Target, a SpoVG family protein from an unclassified Hydrogenobaculum (possibly one domain of it): MNVYIEKFYSFEVDYRNYRVLGYVDVKLENAVRLKYIKVLQNKLDNSVFLQMPTCKDSKKPFFELLDQNITEYIKQNVLKMLSENL

Starting nanobody (VHH): QVQLVESGGGVVQTGDSLMLSCTVSGHIFGVSIMGWFRQTPRKQREFVAAIRRFLPITIYGNSVKGRFTVSRDNAKNMVYLRMNSLKPEDTAVYFCAVQKSGTGRFRDLSGVDYWGQGTQVTVSS

The two are predicted to dock like this:
């Protein structure tokens, strides 16, 4: 699976239970662009996780990443970019 | 609108230490990176240091690494630059800077969304 991190939007907000760290756009197989994937941090253990864009009314994601290797690849590259975007 | 006000500049001797402060105010929702640049006459602004607002991630310019420390106090919305072992070549106007919704690298001038007015630091021989 060819996964390319196209852009990271720095945007940090501290909420009660989590932090927003920013948003990421990715391209899969040079064929599908996933935009505005939210990058979050759990405040209890500092772990980073991703949230797909959601429908406002239902709160259900517009799409899901079924292969956790893709999710982990995106997370690791975003963590790297948090220092590189400095 | 984000407003940045620097303080702590002055005249010091070679080898001295100095701490600069920057108050970050206004519409700061989403501010992600805070830091410092400096400028001498006839040169472009030079990156000094940056820190992420809510993560302990920092980066330094090569000429100041090991001597300067960037830090922050998010409760007071302050960012600091502690400058140790100052040299005459550190003489410059120091600018506080932030990225709020930027897509470029902070250390590149185009990645900065807001600038302060600057504070002068002069290091005598």
């Amino acid at each position: 699976m060819n996964v390319y991190i196209e852009k990271f939007y720095s945007f940090e907000v501290d909420y009660r239970n989590y932090r927003v760290l920013g948003y990421v756009d990715v391209k899969l197989e040079n064929a599908v662009r996933l935009k505005y994937i939210k990058v979050l941090q759990n405040k209890l253990d500092n772990s980073v996780f991703l949230q797909m864009p959601t429908c406002k009314d239902s709160k259900k994601p517009f799409f899901e990443l079924l292969d956790q290797n893709i999710t982990e690849y995106i997370k690791q590259n975003v963590l790297k970019m948090l220092s590189e975007n400095l | 609108q984000v407003q940045l006000v620097e303080s702590g500049g002055g005249v010091v001797q070679t080898g001295d230490s100095l701490m600069l402060s920057c108050t970050v105010s206004g519409h700061i929702f989403g501010v992600s990176i805070m830091g410092w640049f400096r400028q001498t006459p006839r040169k472009q602004r030079e990156f000094v240091a940056a820190i992420r607002r809510f993560l302990p991630i920092t980066i330094y310019g090569n000429s100041v690494k090991g001597r300067f420390t960037v830090s922050r106090d998010n409760a007071k919305n302050m960012v600091y630059l502690r400058m140790n072992s100052l040299k005459p070549e550190d003489t410059a106007v120091y600018f506080c800077a932030v990225q709020k919704s930027g897509t470029g690298r902070f250390r590149d001038l185009s990645g900065v969304d807001y600038w302060g007015q600057g504070t002068q630091v002069t290091v005598s021989s």

The site spans target strand residues Ser10 to Asp14, Arg19 to Leu21 and Gln41, helix residues Leu79 and Leu82 to Glu84, and the terminal Asn85 and Leu86. Initially, the binder's CDR1 lies against the strand around Glu12, CDR2 reaches both strands and helix, and CDR3 mainly meets the terminal residues. Numbering is sequential along each chain, with no antibody scheme. All structures and effects on binding described here come from computation, not experiment. Each round is compared with the parent sequence, the best design up to that point.

The first round tests p.Arg52Trp in CDR2. Binder Arg52 forms a salt bridge with target Glu12, hydrogen-bonds to Ser10 and the Leu82 backbone, and packs against Leu82 and Leu86. Predicted affinity decreases sharply, and the mutant cannot be placed reliably on the target. A rigid, neutral indole probably cannot replace a flexible cation that links strand to helix.

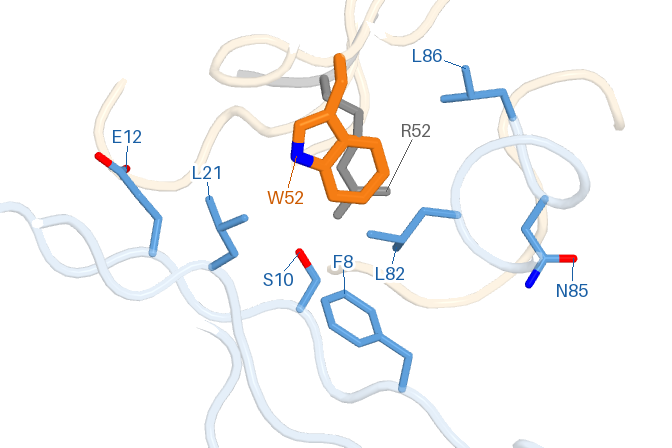
The p.Arg52Trp mutation near target Ser10, Glu12, Leu82 and Leu86, with the old side chain gray, the new one orange and target residues blue. Each close-up shows one of several predicted models, with close polar atoms joined by dashes; the text goes by what most predictions agree on, which may be fewer bonds.

Next comes p.Phe29Leu in CDR1, where the binder's ring rests on target Phe11 and Val13. Predicted binding is essentially unchanged, and the parent stays. Leucine keeps Val13 but loses Phe11, suggesting that the aromatic contact contributes little.

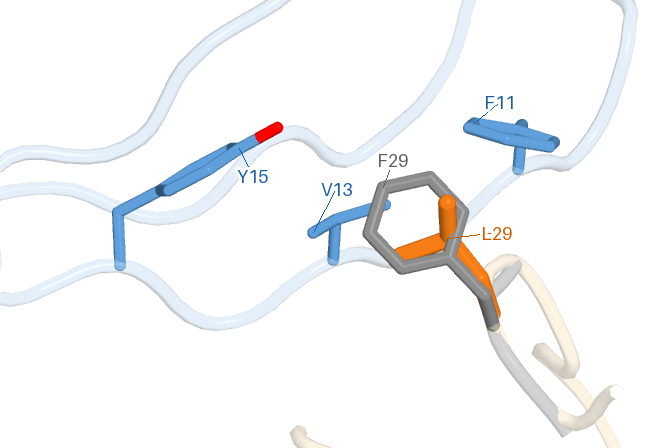
Binder p.Phe29Leu beside target Phe11, Val13 and Tyr15.

The mutation p.Ala50Gln enlarges a CDR2 residue that only grazes target Leu86. The predicted effect is negative, and no dependable binding arrangement emerges. There may be too little room for a longer, polar side chain beside that leucine, though the uncertain structure cannot confirm this.

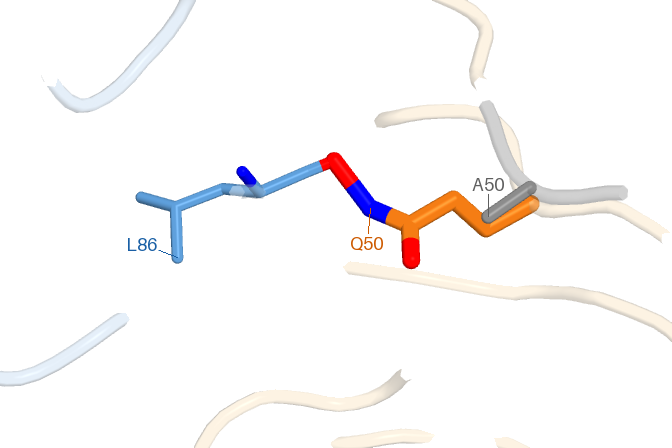
Binder p.Ala50Gln with target Leu86.

With p.Leu55Ala, CDR2 gives up a side chain that packs against target Leu21 and Leu82. This is predicted to be deleterious, and the binder's placement is again uncertain. Alanine is probably too short to cover the hydrophobic surface between strand and helix.

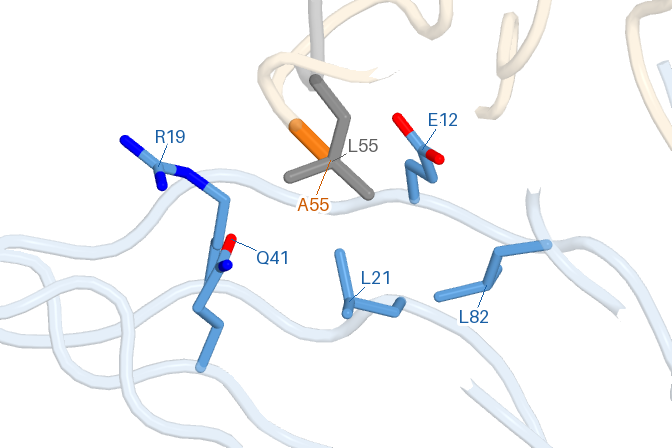
Binder p.Leu55Ala among target Arg19, Leu21, Gln41 and Leu82.

The following round combines p.Ile57Tyr + p.Phe106Leu. In CDR2, Ile57 contacts target Leu82, Ser83 and Leu86; in CDR3, Phe106 packs against Leu86 and makes a backbone hydrogen bond with Asn85. Predicted binding is improved, and the double mutant becomes the parent sequence. Tyr57 lies on Leu82 and Ser83, while Leu106 only brushes Leu86. Binder Arg52 gains a hydrogen bond to the target's Asn85 backbone, and binder Phe54 reaches Leu21 and moves its backbone hydrogen bond from Glu12 to Gln41. A better seating of CDR2 may explain the result, but this round cannot divide the credit between the mutations.

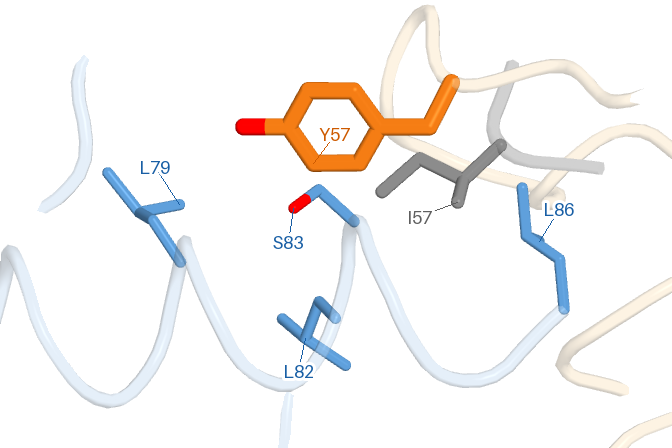
Binder p.Ile57Tyr beside target Leu79, Leu82, Ser83 and Leu86.

In CDR3, p.Thr103Ile + p.Leu106Ile alters residues at the edge of the interface: Thr103 lightly touches target Phe8 and Asn85, and Leu106 lightly touches Leu86. The result is a predicted loss. Ile103 has no persistent target contact, and Ile106 remains marginal. These small differences do not explain the outcome, and neither mutation can be singled out.

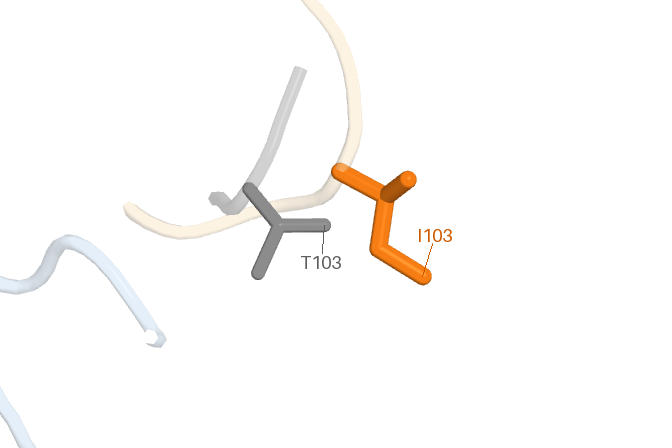
Binder p.Thr103Ile, with the old binder overlaid on the new pose and no target residue near enough to draw.

The pair p.Gly30Thr + p.Arg52Leu changes binder residues that both engage target Glu12. Gly30 hydrogen-bonds to it backbone to backbone, while Arg52 supplies the salt bridge and also bonds to the Leu82 and Asn85 backbones. The predicted effect is strongly negative, with no trustworthy model of the complex. Losing arginine's charge and hydrogen-bond donors would fit the tryptophan result, although threonine may share responsibility.

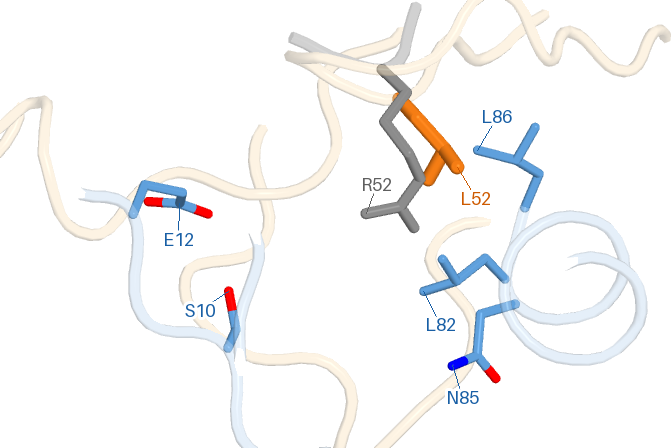
Binder p.Arg52Leu near target Glu12, Leu82, Asn85 and Leu86.

Another round pairs p.Ser32Gly + p.Leu106Tyr. Ser32, in CDR1, packs against target Glu12, and Leu106 just reaches Leu86. Together they are predicted to be neutral, so the parent is retained. Gly32 hardly contacts Glu12, and Tyr106 packs against Leu86. Meanwhile, binder Arg105 loses its packing on Asn85 and Leu86, and Arg52 its bond to Asn85. The new contact may simply be offset by those it displaces.

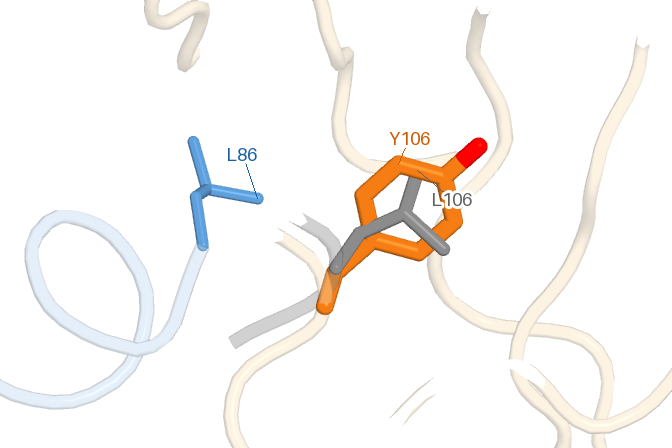
Binder p.Leu106Tyr with target Leu86.

Taken alone, p.Ser32Gly removes the binder side chain resting on target Glu12 and leaves Leu106 in place. Predicted affinity increases, and the mutation joins the parent sequence. Gly32 makes only faint contact with Glu12, while binder Arg52 gains packing against Leu86. Extra room or backbone freedom may help the neighboring residues settle. The comparison also implies that Tyr106 cancels this benefit in the preceding round.

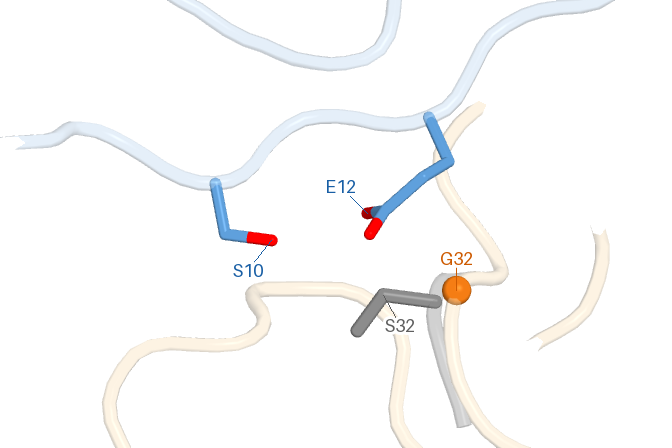
Binder p.Ser32Gly beside target Ser10 and Glu12.

In CDR2, p.Arg53Met replaces an arginine that only skims target Glu12 and Asp14. Predicted binding is reduced. Methionine finds no lasting contact. Binder Ser101 gains a hydrogen bond to the Glu12 backbone, but Gly30 loses its own, and binder Arg107 loses its bond to the Leu86 backbone. A positive charge near these acidic residues may help position the binder even without close packing.

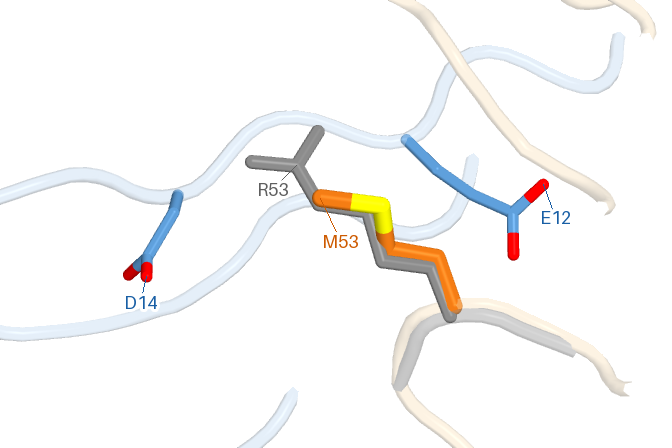
Binder p.Arg53Met near target Glu12 and Asp14.

Next door, p.Phe54Ile removes a binder ring that spreads over target Glu12, Val13, Asp14, Arg19 and Leu21, from a residue whose backbone bonds to Gln41. The predicted effect is negative. The binder shifts, leaving Ile54 against Phe8 and Leu21. Although binder Leu55 gains Leu21, Phe29 leaves Val13, and both the Gly30 hydrogen bond and the Arg52 salt bridge to Glu12 disappear. The broad, flat ring seems to hold the binder in register in a way that a branched side chain cannot.

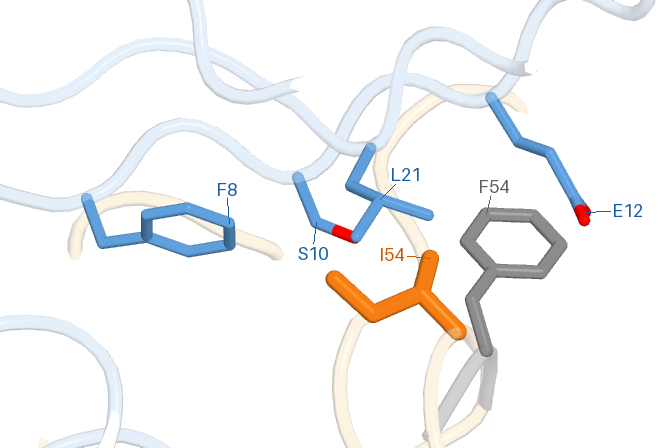
Binder p.Phe54Ile with target Phe8, Ser10, Glu12 and Leu21, the old binder overlaid on the new pose.

Both positions change in p.Arg53Ser + p.Phe54Met, replacing the arginine near target Glu12 and Asp14 and the ring that covers the strands. A large predicted loss follows. Ser53 and the Met54 backbone hydrogen-bond to Glu12, and Met54 packs against Glu12, Asp14 and Arg19, but the contacts with Val13, Leu21 and Gln41 are gone. Binder Leu55 trades Leu79 for Leu21, and Gly30 again loses its bond to Glu12. The new hydrogen bonds apparently cannot compensate, though the share of each mutation is unknown.

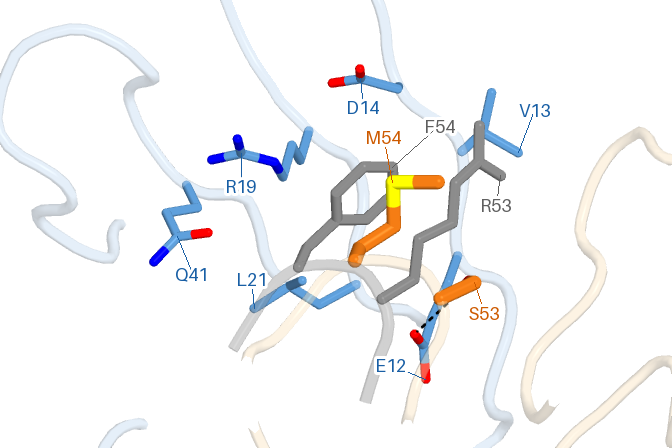
Binder p.Arg53Ser + p.Phe54Met among target Glu12, Val13, Asp14, Arg19, Leu21 and Gln41.

Back in CDR1, p.Phe29Asp puts a short acid in place of the ring on target Phe11 and Val13. The mutation is predicted to be beneficial and is carried into the parent sequence. Asp29 retains only the Val13 contact, and binder Arg52 stops packing against Leu86, so the contacts do not explain the gain. As with leucine, the ring appears dispensable; a polar residue may suit this position for its solvation or its influence on loop shape.

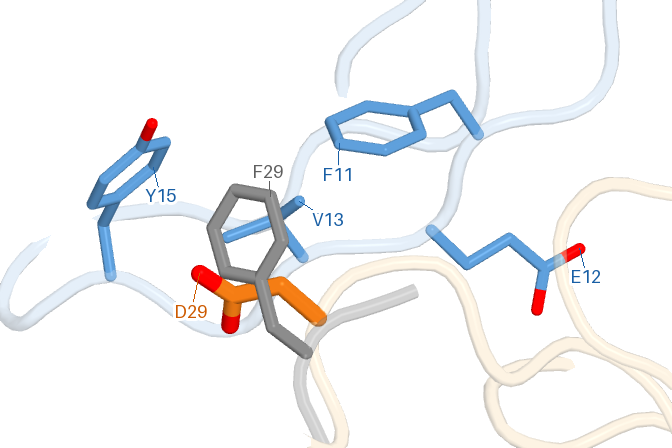
Binder p.Phe29Asp beside target Phe11, Glu12, Val13 and Tyr15.

The reversion p.Tyr57Ile restores the starting residue where the binder's tyrosine lies on target Leu82 and Ser83. Predicted affinity decreases. Isoleucine touches Ser83 and Leu86 but misses Leu82, and binder Arg52 loses its hydrogen bond to the Asn85 backbone. This isolates a contribution from Tyr57, whose ring may seat CDR2 on the helix so that Arg52 can reach Asn85.

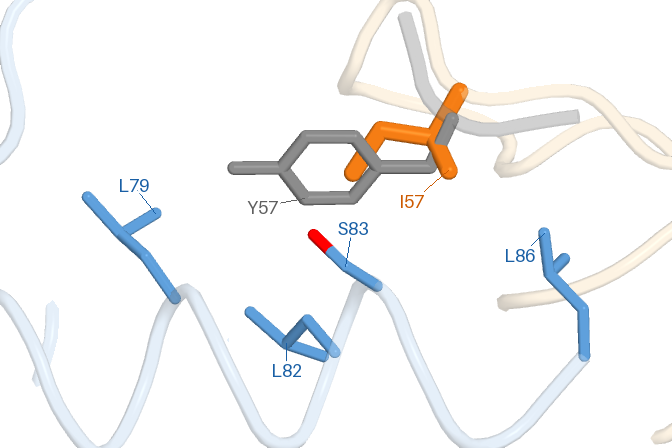
Binder p.Tyr57Ile beside target Leu79, Leu82, Ser83 and Leu86.

With p.Gly30Ser, a small side chain is added to the CDR1 residue whose backbone bonds to that of target Glu12. Predicted binding is greatly reduced. The hydrogen bond is lost, and Ser30 merely grazes Ser10. Binder Asp29 and Phe54 both leave Val13, and Leu55 leaves Leu79, although Arg52 regains Leu86. This close approach probably needs glycine's small size or unusual backbone angles, which would also disfavor the threonine tried earlier.

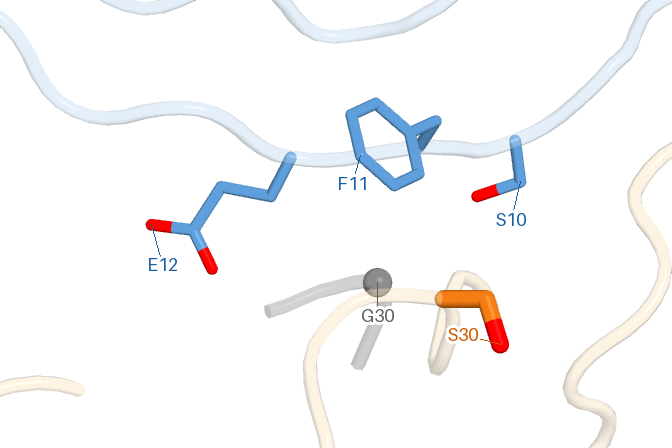
Binder p.Gly30Ser near target Ser10, Phe11 and Glu12.

In CDR3, p.Gly102Asn replaces a glycine in slight contact with target Ser10. The predicted effect is negligible, and the parent keeps glycine. Asparagine packs against Ser10, so there seems to be room for a side chain here, but little reward for this one.

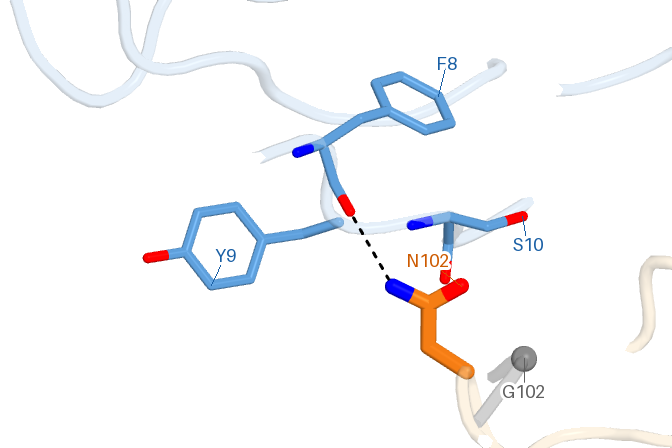
Binder p.Gly102Asn beside target Phe8, Tyr9 and Ser10.

The mutation p.Tyr57Met exchanges the binder ring on target Leu82 and Ser83 for a flexible chain. It is predicted to be deleterious. Methionine keeps those contacts and adds Leu79, yet binder Arg52 loses its bond to Asn85, as it does with isoleucine. Tyrosine's shape and its effect on Arg52 seem to matter more than wider hydrophobic contact.

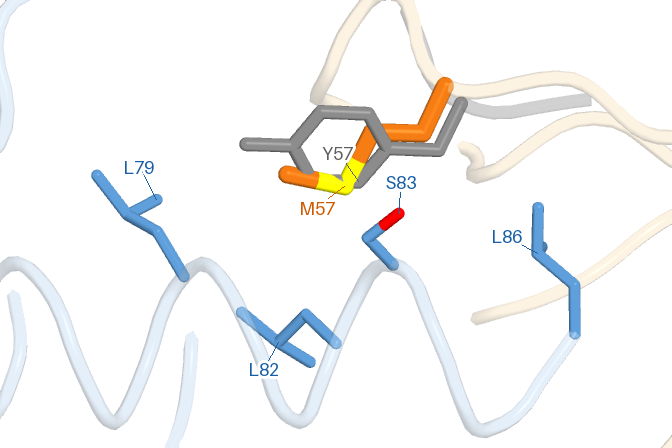
Binder p.Tyr57Met beside target Leu79, Leu82, Ser83 and Leu86.

With p.Arg53Tyr, an aromatic residue replaces the binder arginine that, in the current parent, hydrogen-bonds to the target's Glu12 backbone. Predicted affinity decreases steeply. Tyrosine holds no stable contact. Binder Arg52 gains packing on Leu86 but loses its salt bridge to Glu12, Gly30 loses its backbone bond, and Asp29 leaves Val13. Every variant lacking Arg53 also lacks the Gly30 bond, suggesting that this arginine helps hold CDR1 against the acidic strand.

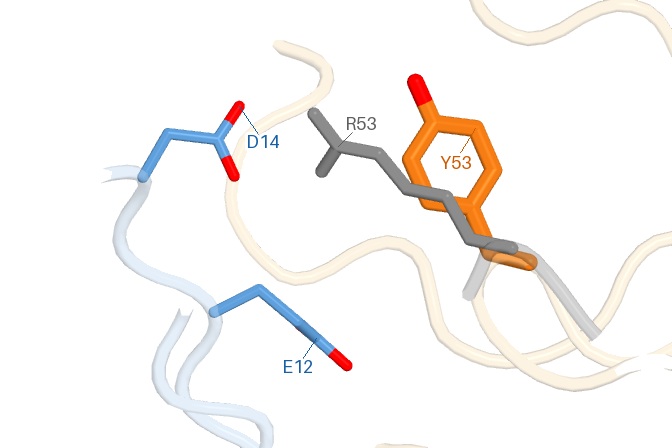
Binder p.Arg53Tyr near target Glu12 and Asp14.

The best design overall carries p.Phe29Asp + p.Ser32Gly + p.Ile57Tyr + p.Phe106Leu. Its predicted binding is greatly improved over the start, and its interface is modelled with confidence.

Final sequence: QVQLVESGGGVVQTGDSLMLSCTVSGHIDGVGIMGWFRQTPRKQREFVAAIRRFLPYTIYGNSVKGRFTVSRDNAKNMVYLRMNSLKPEDTAVYFCAVQKSGTGRLRDLSGVDYWGQGTQVTVSS

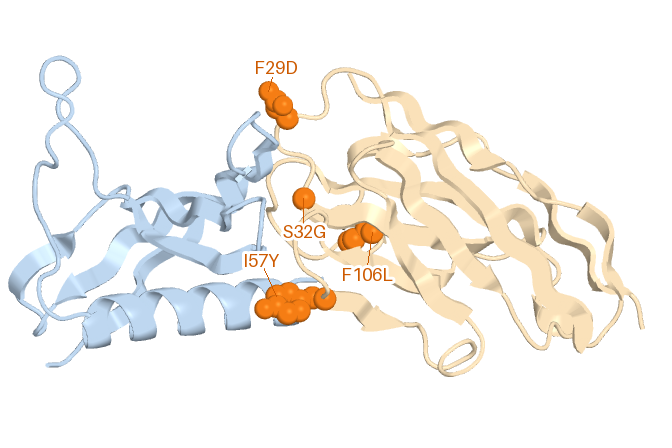
The whole final complex, with the target pale blue, the binder pale orange and the side chains that differ from the start as orange spheres.

The predictions favor a binder anchored on target Glu12 and the hydrophobic surface running from Leu21 to the end of the helix. Around Glu12, they favor glycine at binder position 30 for backbone pairing, arginine at 52 for the salt bridge and the bonds to the Leu82 and Asn85 backbones, and arginine at 53 beside the acidic residues. Position 54 is best served by phenylalanine's broad ring across the strands, 55 by a leucine-sized hydrophobe against Leu79 and Leu82, and 57 by tyrosine on Leu82 and Ser83. Binder Ile33, Ile59, Arg105 and Arg107 surround target Leu86, though their importance is untested.

Elsewhere, the predictions favor small side chains: aspartate over phenylalanine at binder position 29, glycine over serine at 32, and alanine over glutamine at 50. Leucine at 106 is preferred to tyrosine, although its advantage over the original phenylalanine is never isolated. The changes to avoid are a side chain at 30, neutral replacements at 52 or 53, aliphatic replacements at 54 or 57, and truncation at 55. An added contact is a poor guide on this target, especially when it costs the hydrogen bonds to Glu12 or Asn85.